# Nanobody variants against the helical surface of bS20

A helical surface that mixes small hydrophobic side chains with lysines, arginines and serines is an awkward one to cover. A binder has to shield the nonpolar parts from water while leaving the charged and polar groups either solvated or paired. That was the problem posed by bacterial small ribosomal subunit protein bS20, and the binder was a nanobody (VHH). All structures and binding outcomes described here were predicted by computation, and none was measured in an experiment.

Target sequence: MANHKSALKRARQNEERRIRNRARKTRMKNVIRSLEEAIASNSRETALERLKMAVSVIDTTASRGVIHKNTASRKVARLSKRVNAL

Starting nanobody: EVQLVESGGGVVQPGRSLRLSCAASGFLIIAFSMHWVRQAPGKGLEWIGNIRSNGSTNYNPSLKSLVTISRDDSTNTLYLQMNSLRAEDTAIYYCARDGFLSGSGGNFDYWGKGTLVTVSS

Residues are numbered sequentially along each chain, without an antibody numbering scheme. Each mutant was made from the working design, meaning the best variant up to that point, and was compared with it.

## Positions 28 and 31 in CDR1, 100 and 101 in CDR3

The first mutant, L28T in CDR1, reduced predicted binding. The swap replaced leucine with a shorter, branched side chain bearing a hydroxyl. Neither the starting nanobody nor the mutant could be placed reliably on the target, so no particular contact accounted for the loss. The start remained the working design.

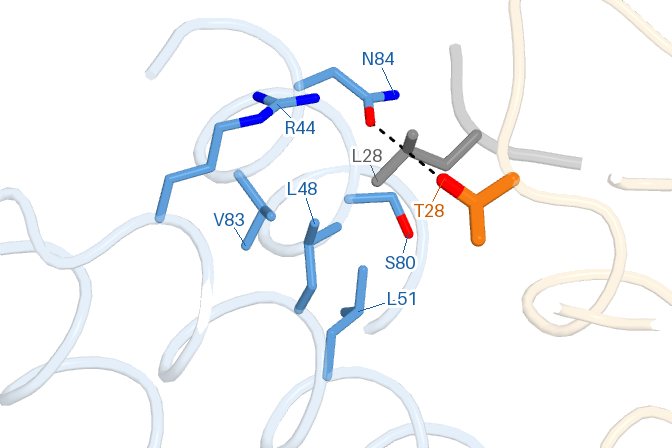
L28T is shown with the old side chain in gray, the new one in orange and target residues in blue, including L48, S80, V83 and N84. Dashes in these pictures mark polar contacts in a single prediction; only those that persist from model to model count as bonds in the text.

With L28D/F100E, computed binding went down. The pair put carboxylates in place of hydrophobic side chains in CDR1 and CDR3, and the binding mode remained uncertain. Adding negative charge at these positions was apparently not enough to engage this basic protein, although the effects of the two swaps could not be separated. Neither was kept.

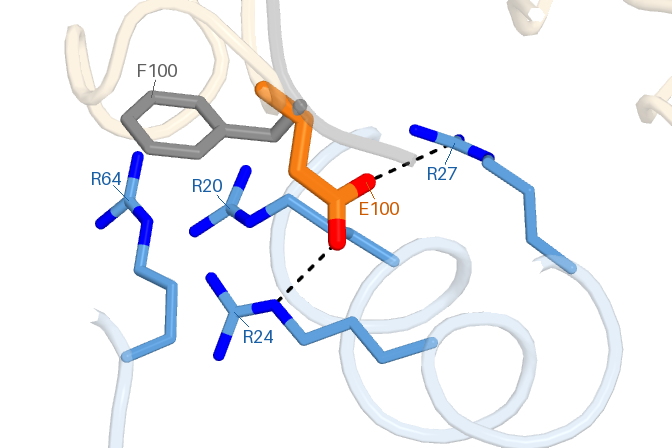
F100E is shown with target R20, R24, R27 and R64, with the previous binder superimposed on the new pose.

A31F, in CDR1, was inferior by the score and was set aside. It added an aromatic ring where there had been only a methyl group. Without a trustworthy model of either complex, it was unclear whether the ring crowded the target or disturbed its own loop.

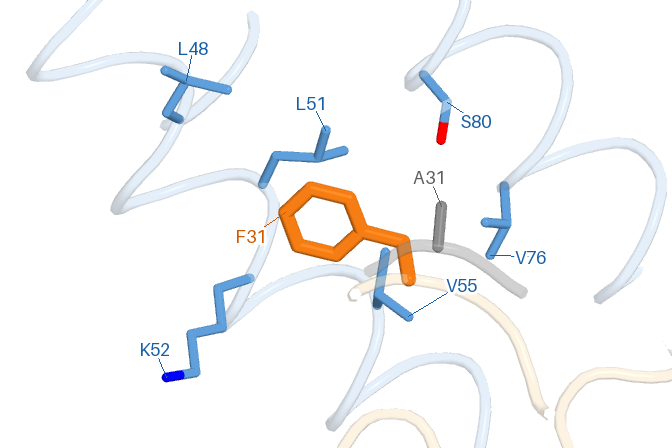
A31F is drawn with target L48, L51, K52, V55, V76 and S80.

L101H, in CDR3, left predicted binding essentially unchanged. Histidine is flatter and more polar than leucine, but the nanobody had no well-defined position with either, so the tie said little about what this residue could do in a formed interface. Leucine stayed.

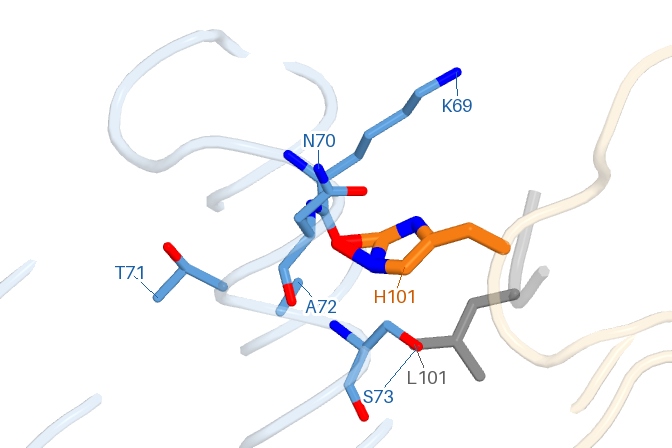
L101H appears with target K69, N70, T71, A72 and S73, with the previous binder overlaid on the new pose.

Next door, F100Q also made no real difference to computed binding. Trading the aromatic ring for a neutral amide left the placement of the nanobody unresolved, and the starting sequence was still the working design.

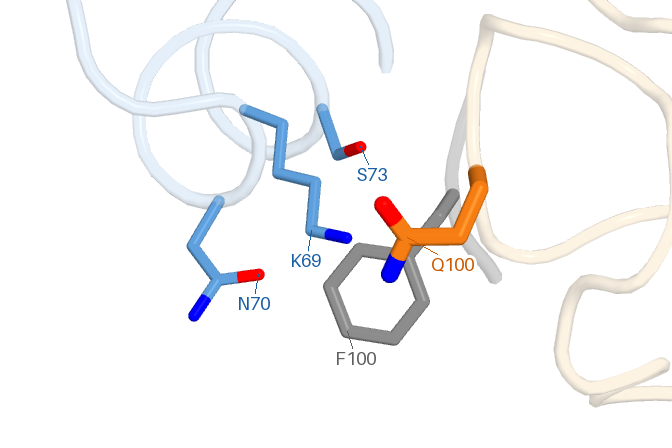
F100Q is shown beside target K69, N70 and S73.

F100W greatly improved predicted binding. The nanobody now adopted a well-defined pose, in which W100 lay against target K69 and N70. An indole offers a broad face to the methylene groups of a lysine and the flat amide of an asparagine, and that extra surface may have been enough to settle a marginal complex. This mutant became the working design.

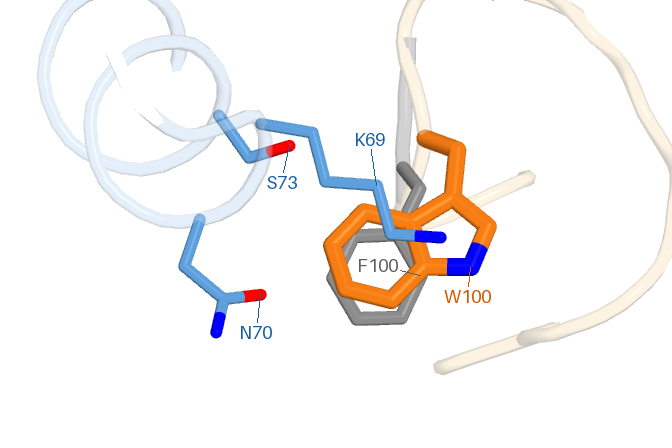
F100W is shown beside target K69, N70 and S73.

## CDR1 positions 31 and 32

A31V/F32W made the modelled interaction much weaker. In the working design, binder A31 only grazed target L51, V55, V76 and S80, while binder F32 rested on target V76 and A77. With both side chains enlarged, the defined pose was lost. A plausible reading is that CDR1 had little room to spare against the helices, though either swap could have been responsible. The pair was dropped.

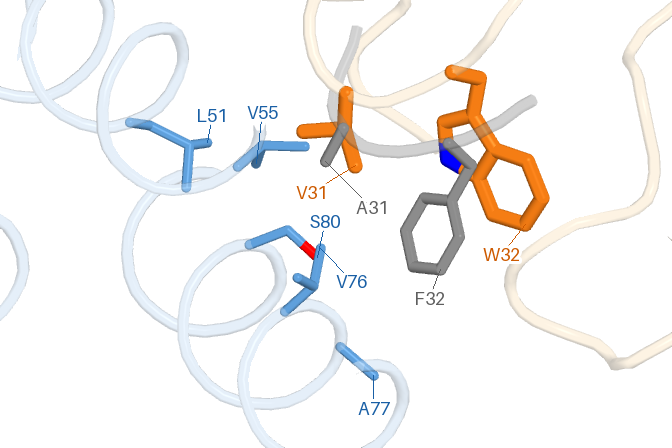
A31V/F32W is drawn with target L51, V55, V76, A77 and S80.

## CDR3 positions 99 to 101

W100Y was predicted to be tolerated, with no clear gain or loss. Tryptophan had leaned on both target K69 and N70, whereas tyrosine kept the contact with K69 and formed a hydrogen bond to N70. The polar interaction may have made up for the smaller ring. The working design retained tryptophan.

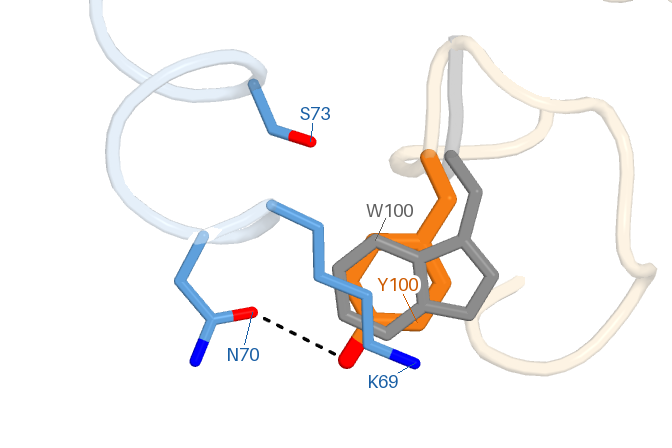
W100Y appears with target K69, N70 and S73.

With G99R, computed binding went up sharply. Both glycine and arginine made a backbone hydrogen bond to target S73, and the new side chain gained no steady partner on the target, so the contacts did not explain the result. One possibility is that replacing a flexible glycine restricted CDR3 to a shape suited to the site. The swap was carried forward alongside F100W.

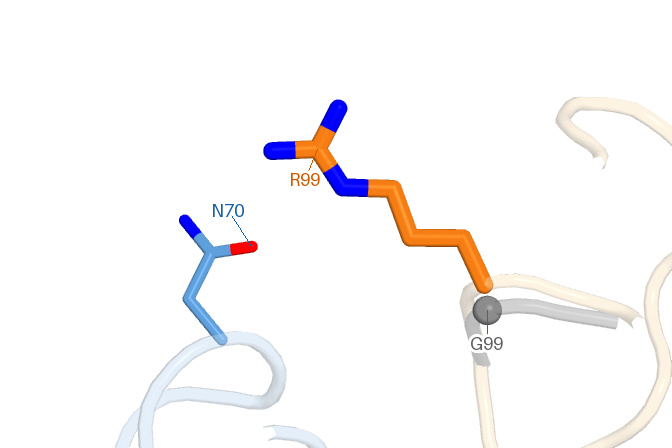
G99R is shown with target N70.

W100F, which restored the original residue, left predicted binding about the same. Phenylalanine lay against target K69 and N70 just as tryptophan had. The earlier advantage of tryptophan therefore seemed to depend on its surroundings: once binder R99 was present, the smaller ring sufficed. W100 stayed in the working design.

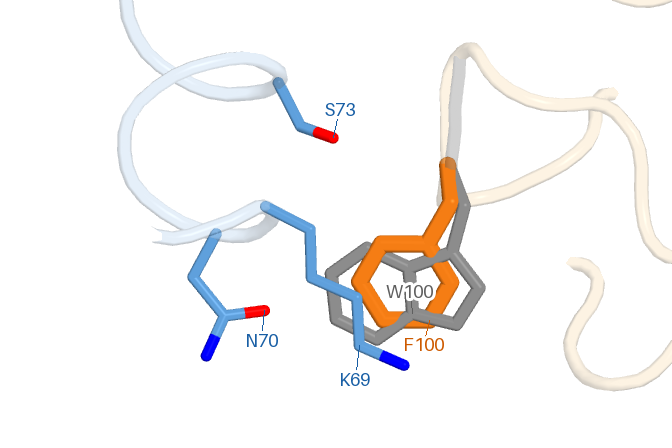
W100F is drawn beside target K69, N70 and S73.

L101K was predicted to be severely damaging. Leucine had nestled against target D59, A72 and V76, but lysine found no lasting contact, even though the aspartate might have offered it a salt bridge. The damage reached CDR1, where binder L28 lost its backbone hydrogen bond to target S80 and binder F32 came away from target V76 and A77. A charged amine was probably too costly to bury beside alanine and valine, and leucine was retained.

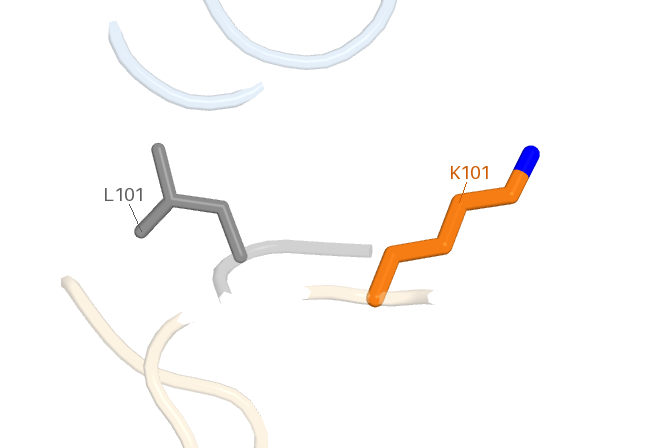
L101K is shown with the previous binder superimposed on the new pose and no target residue near enough to draw.

## CDR1 and position 52 in CDR2

F32T/R52K was far inferior by the score. Binder F32 had covered target V76 and A77, and binder R52 had formed a salt bridge with target D59. Neither replacement held on to the target, and the backbone hydrogen bonds from binder L28 to target S80 and from binder R99 to target S73 also disappeared. Threonine offers much less nonpolar surface than phenylalanine, while lysine keeps the charge of arginine but changes its reach and geometry. Either difference could have mattered, and both swaps were discarded.

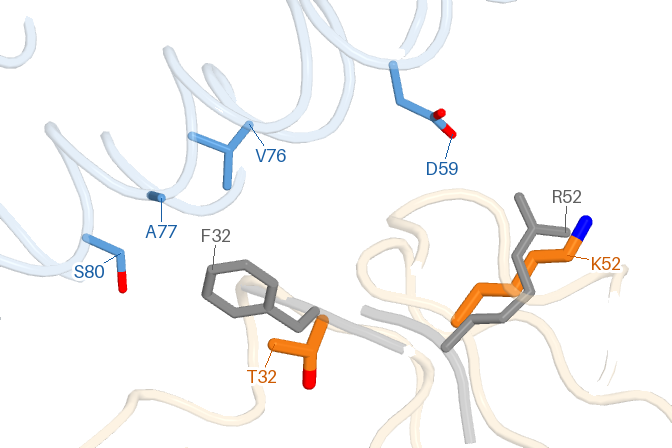
F32T/R52K appears with target D59, V76, A77 and S80.

Predicted binding was greatly reduced by L28Y. Leucine had sat against target V83 and N84 while its backbone hydrogen-bonded to target S80, and with tyrosine the complex could no longer be modelled reliably. The long, rigid ring may not have fitted where leucine did. Together with the earlier loss from threonine, this suggested a preference for a medium-sized aliphatic side chain, and L28 stayed.

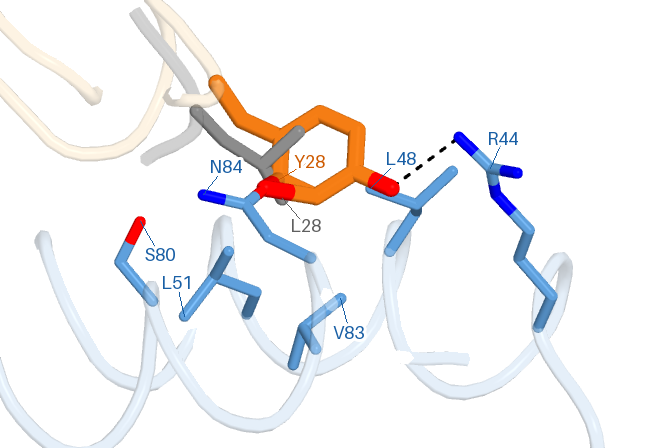
L28Y is drawn with target R44, L48, L51, S80, V83 and N84.

The modelled interaction got stronger with F27L/R52H. In CDR1, F27 had only brushed target S80 and N84, and leucine kept just the light contact with N84. In CDR2, the salt bridge from R52 to target D59 gave way to a hydrogen bond from histidine, so a formal ion pair did not appear necessary. The compact histidine may have reached the aspartate with less loss of flexibility, or leucine may have helped CDR1 settle, but neither swap was tested alone. Both entered the working design.

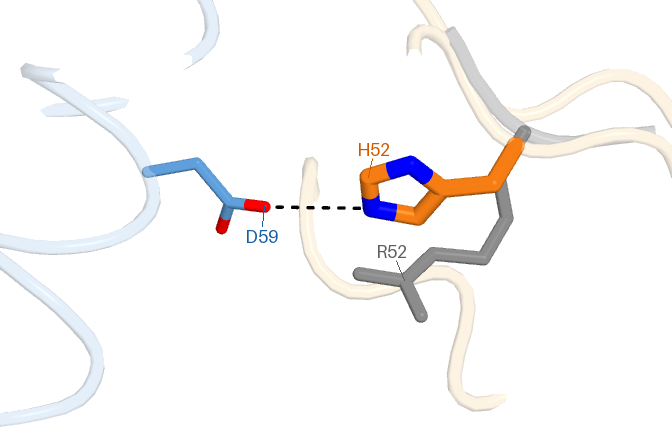
R52H is shown with target D59.

## Positions 30 and 32 in CDR1, 101 and 102 in CDR3

I30Q sent computed binding down steeply. Binder I30 had rested against target K52, and the glutamine mutant had no dependable pose. Lysine carries a long hydrocarbon stem beneath its charge, and isoleucine probably suited that stem better than a polar amide did. The working design kept I30.

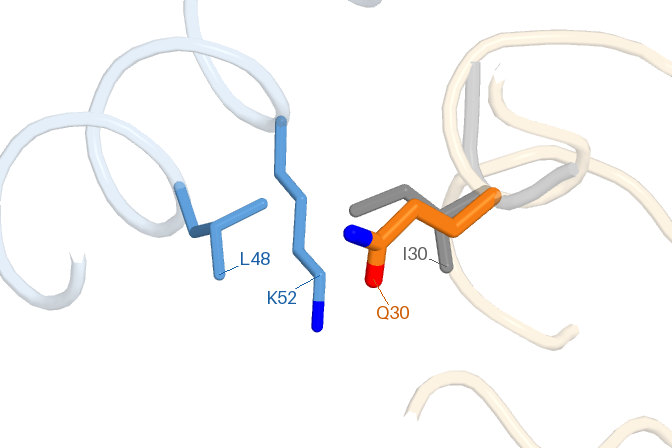
I30Q appears with target L48 and K52.

L101H/S102E was predicted to be highly damaging. Binder L101 had been in close contact with target D59, A72, S73 and V76, whereas histidine merely skimmed S73. Binder S102 had made only a glancing contact with target D59, and glutamate formed a salt bridge with target K69 instead.

The rest of the interface shifted as well. Binder L28 picked up target L48 and binder W100 picked up target S73, but binder F32 lost target A77 and binder H52 lost its hydrogen bond to target D59. The new contacts evidently did not offset the losses. Removal of the leucine was a likely cause, given L101K, although the glutamate may have contributed. L101H alone had been neutral only in a design with no defined interface to lose. The pair was not kept.

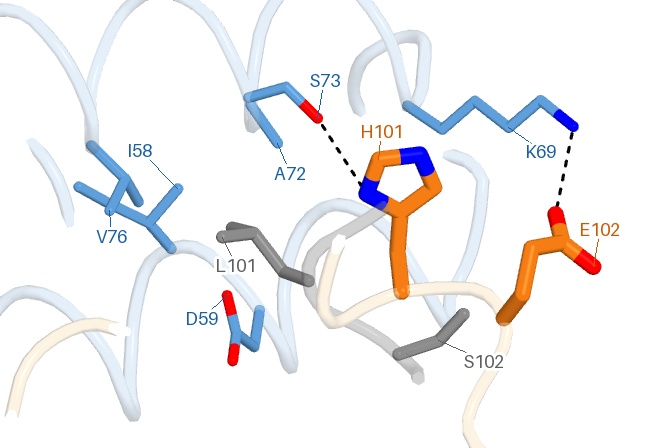
L101H/S102E is drawn with target I58, D59, K69, A72, S73 and V76.

With F32P, the modelled interaction became much weaker. The phenyl ring had spanned target V76, A77 and S80, while proline made only faint contact with target V55 and V76. New contacts formed between binder L28 and target L48, binder I30 and target L51, and binder S53 and target V55, while binder L101 lost target S73. Proline both removes the aromatic surface and constrains the backbone, so the new contacts probably reflected a loop pushed into a poorer fit. F32 was retained.

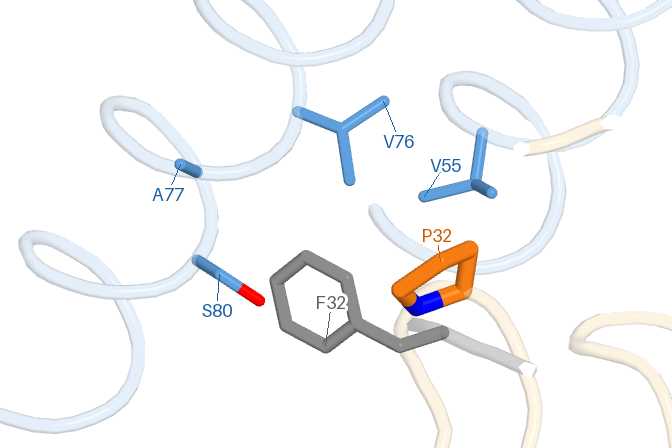
F32P is shown with target V55, V76, A77 and S80.

## The whole interface

The best design overall carried F27L/R52H/G99R/F100W. Its predicted binding was greatly improved over the start, and its interface was modelled with confidence.

Final nanobody: EVQLVESGGGVVQPGRSLRLSCAASGLLIIAFSMHWVRQAPGKGLEWIGNIHSNGSTNYNPSLKSLVTISRDDSTNTLYLQMNSLRAEDTAIYYCARDRWLSGSGGNFDYWGKGTLVTVSS

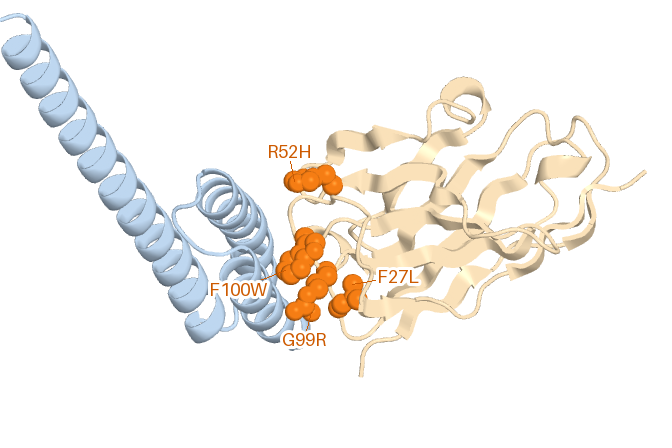
The whole final complex is shown with the target in pale blue, the binder in pale orange and the side chains that differ from the start as orange spheres.

The predictions favored a hydrophobic core shared between CDR1 and CDR3. Binder F32 supplied an aromatic ring over target V76, A77 and S80, and binder L101 supplied an uncharged aliphatic side chain against target D59, A72, S73 and V76. Aliphatic residues were also preferred on the flanks, with binder L28 against target V83 and N84 and binder I30 against target K52. At binder position 100, an aromatic ring suited target K69 and N70, and tyrosine and phenylalanine each matched tryptophan when tried in an established interface.

Around that core, the favored design paired polar groups locally. Binder H52 hydrogen-bonded to target D59, and the backbone of binder R99 hydrogen-bonded to target S73, with arginine strongly preferred to glycine for reasons the contacts did not reveal. Binder framework residue D73 formed a salt bridge with target K52, although no mutant tested its contribution.

The predictions argued against polar replacements at binder positions 28 and 30, lysine at 101, proline at 32, and bulky rings at 28 or 31. Both double mutants that added acidic residues also fared worse, despite the positive charge of the target. What the models favored on this surface was closely fitted nonpolar side chains, bordered by well-placed polar partners.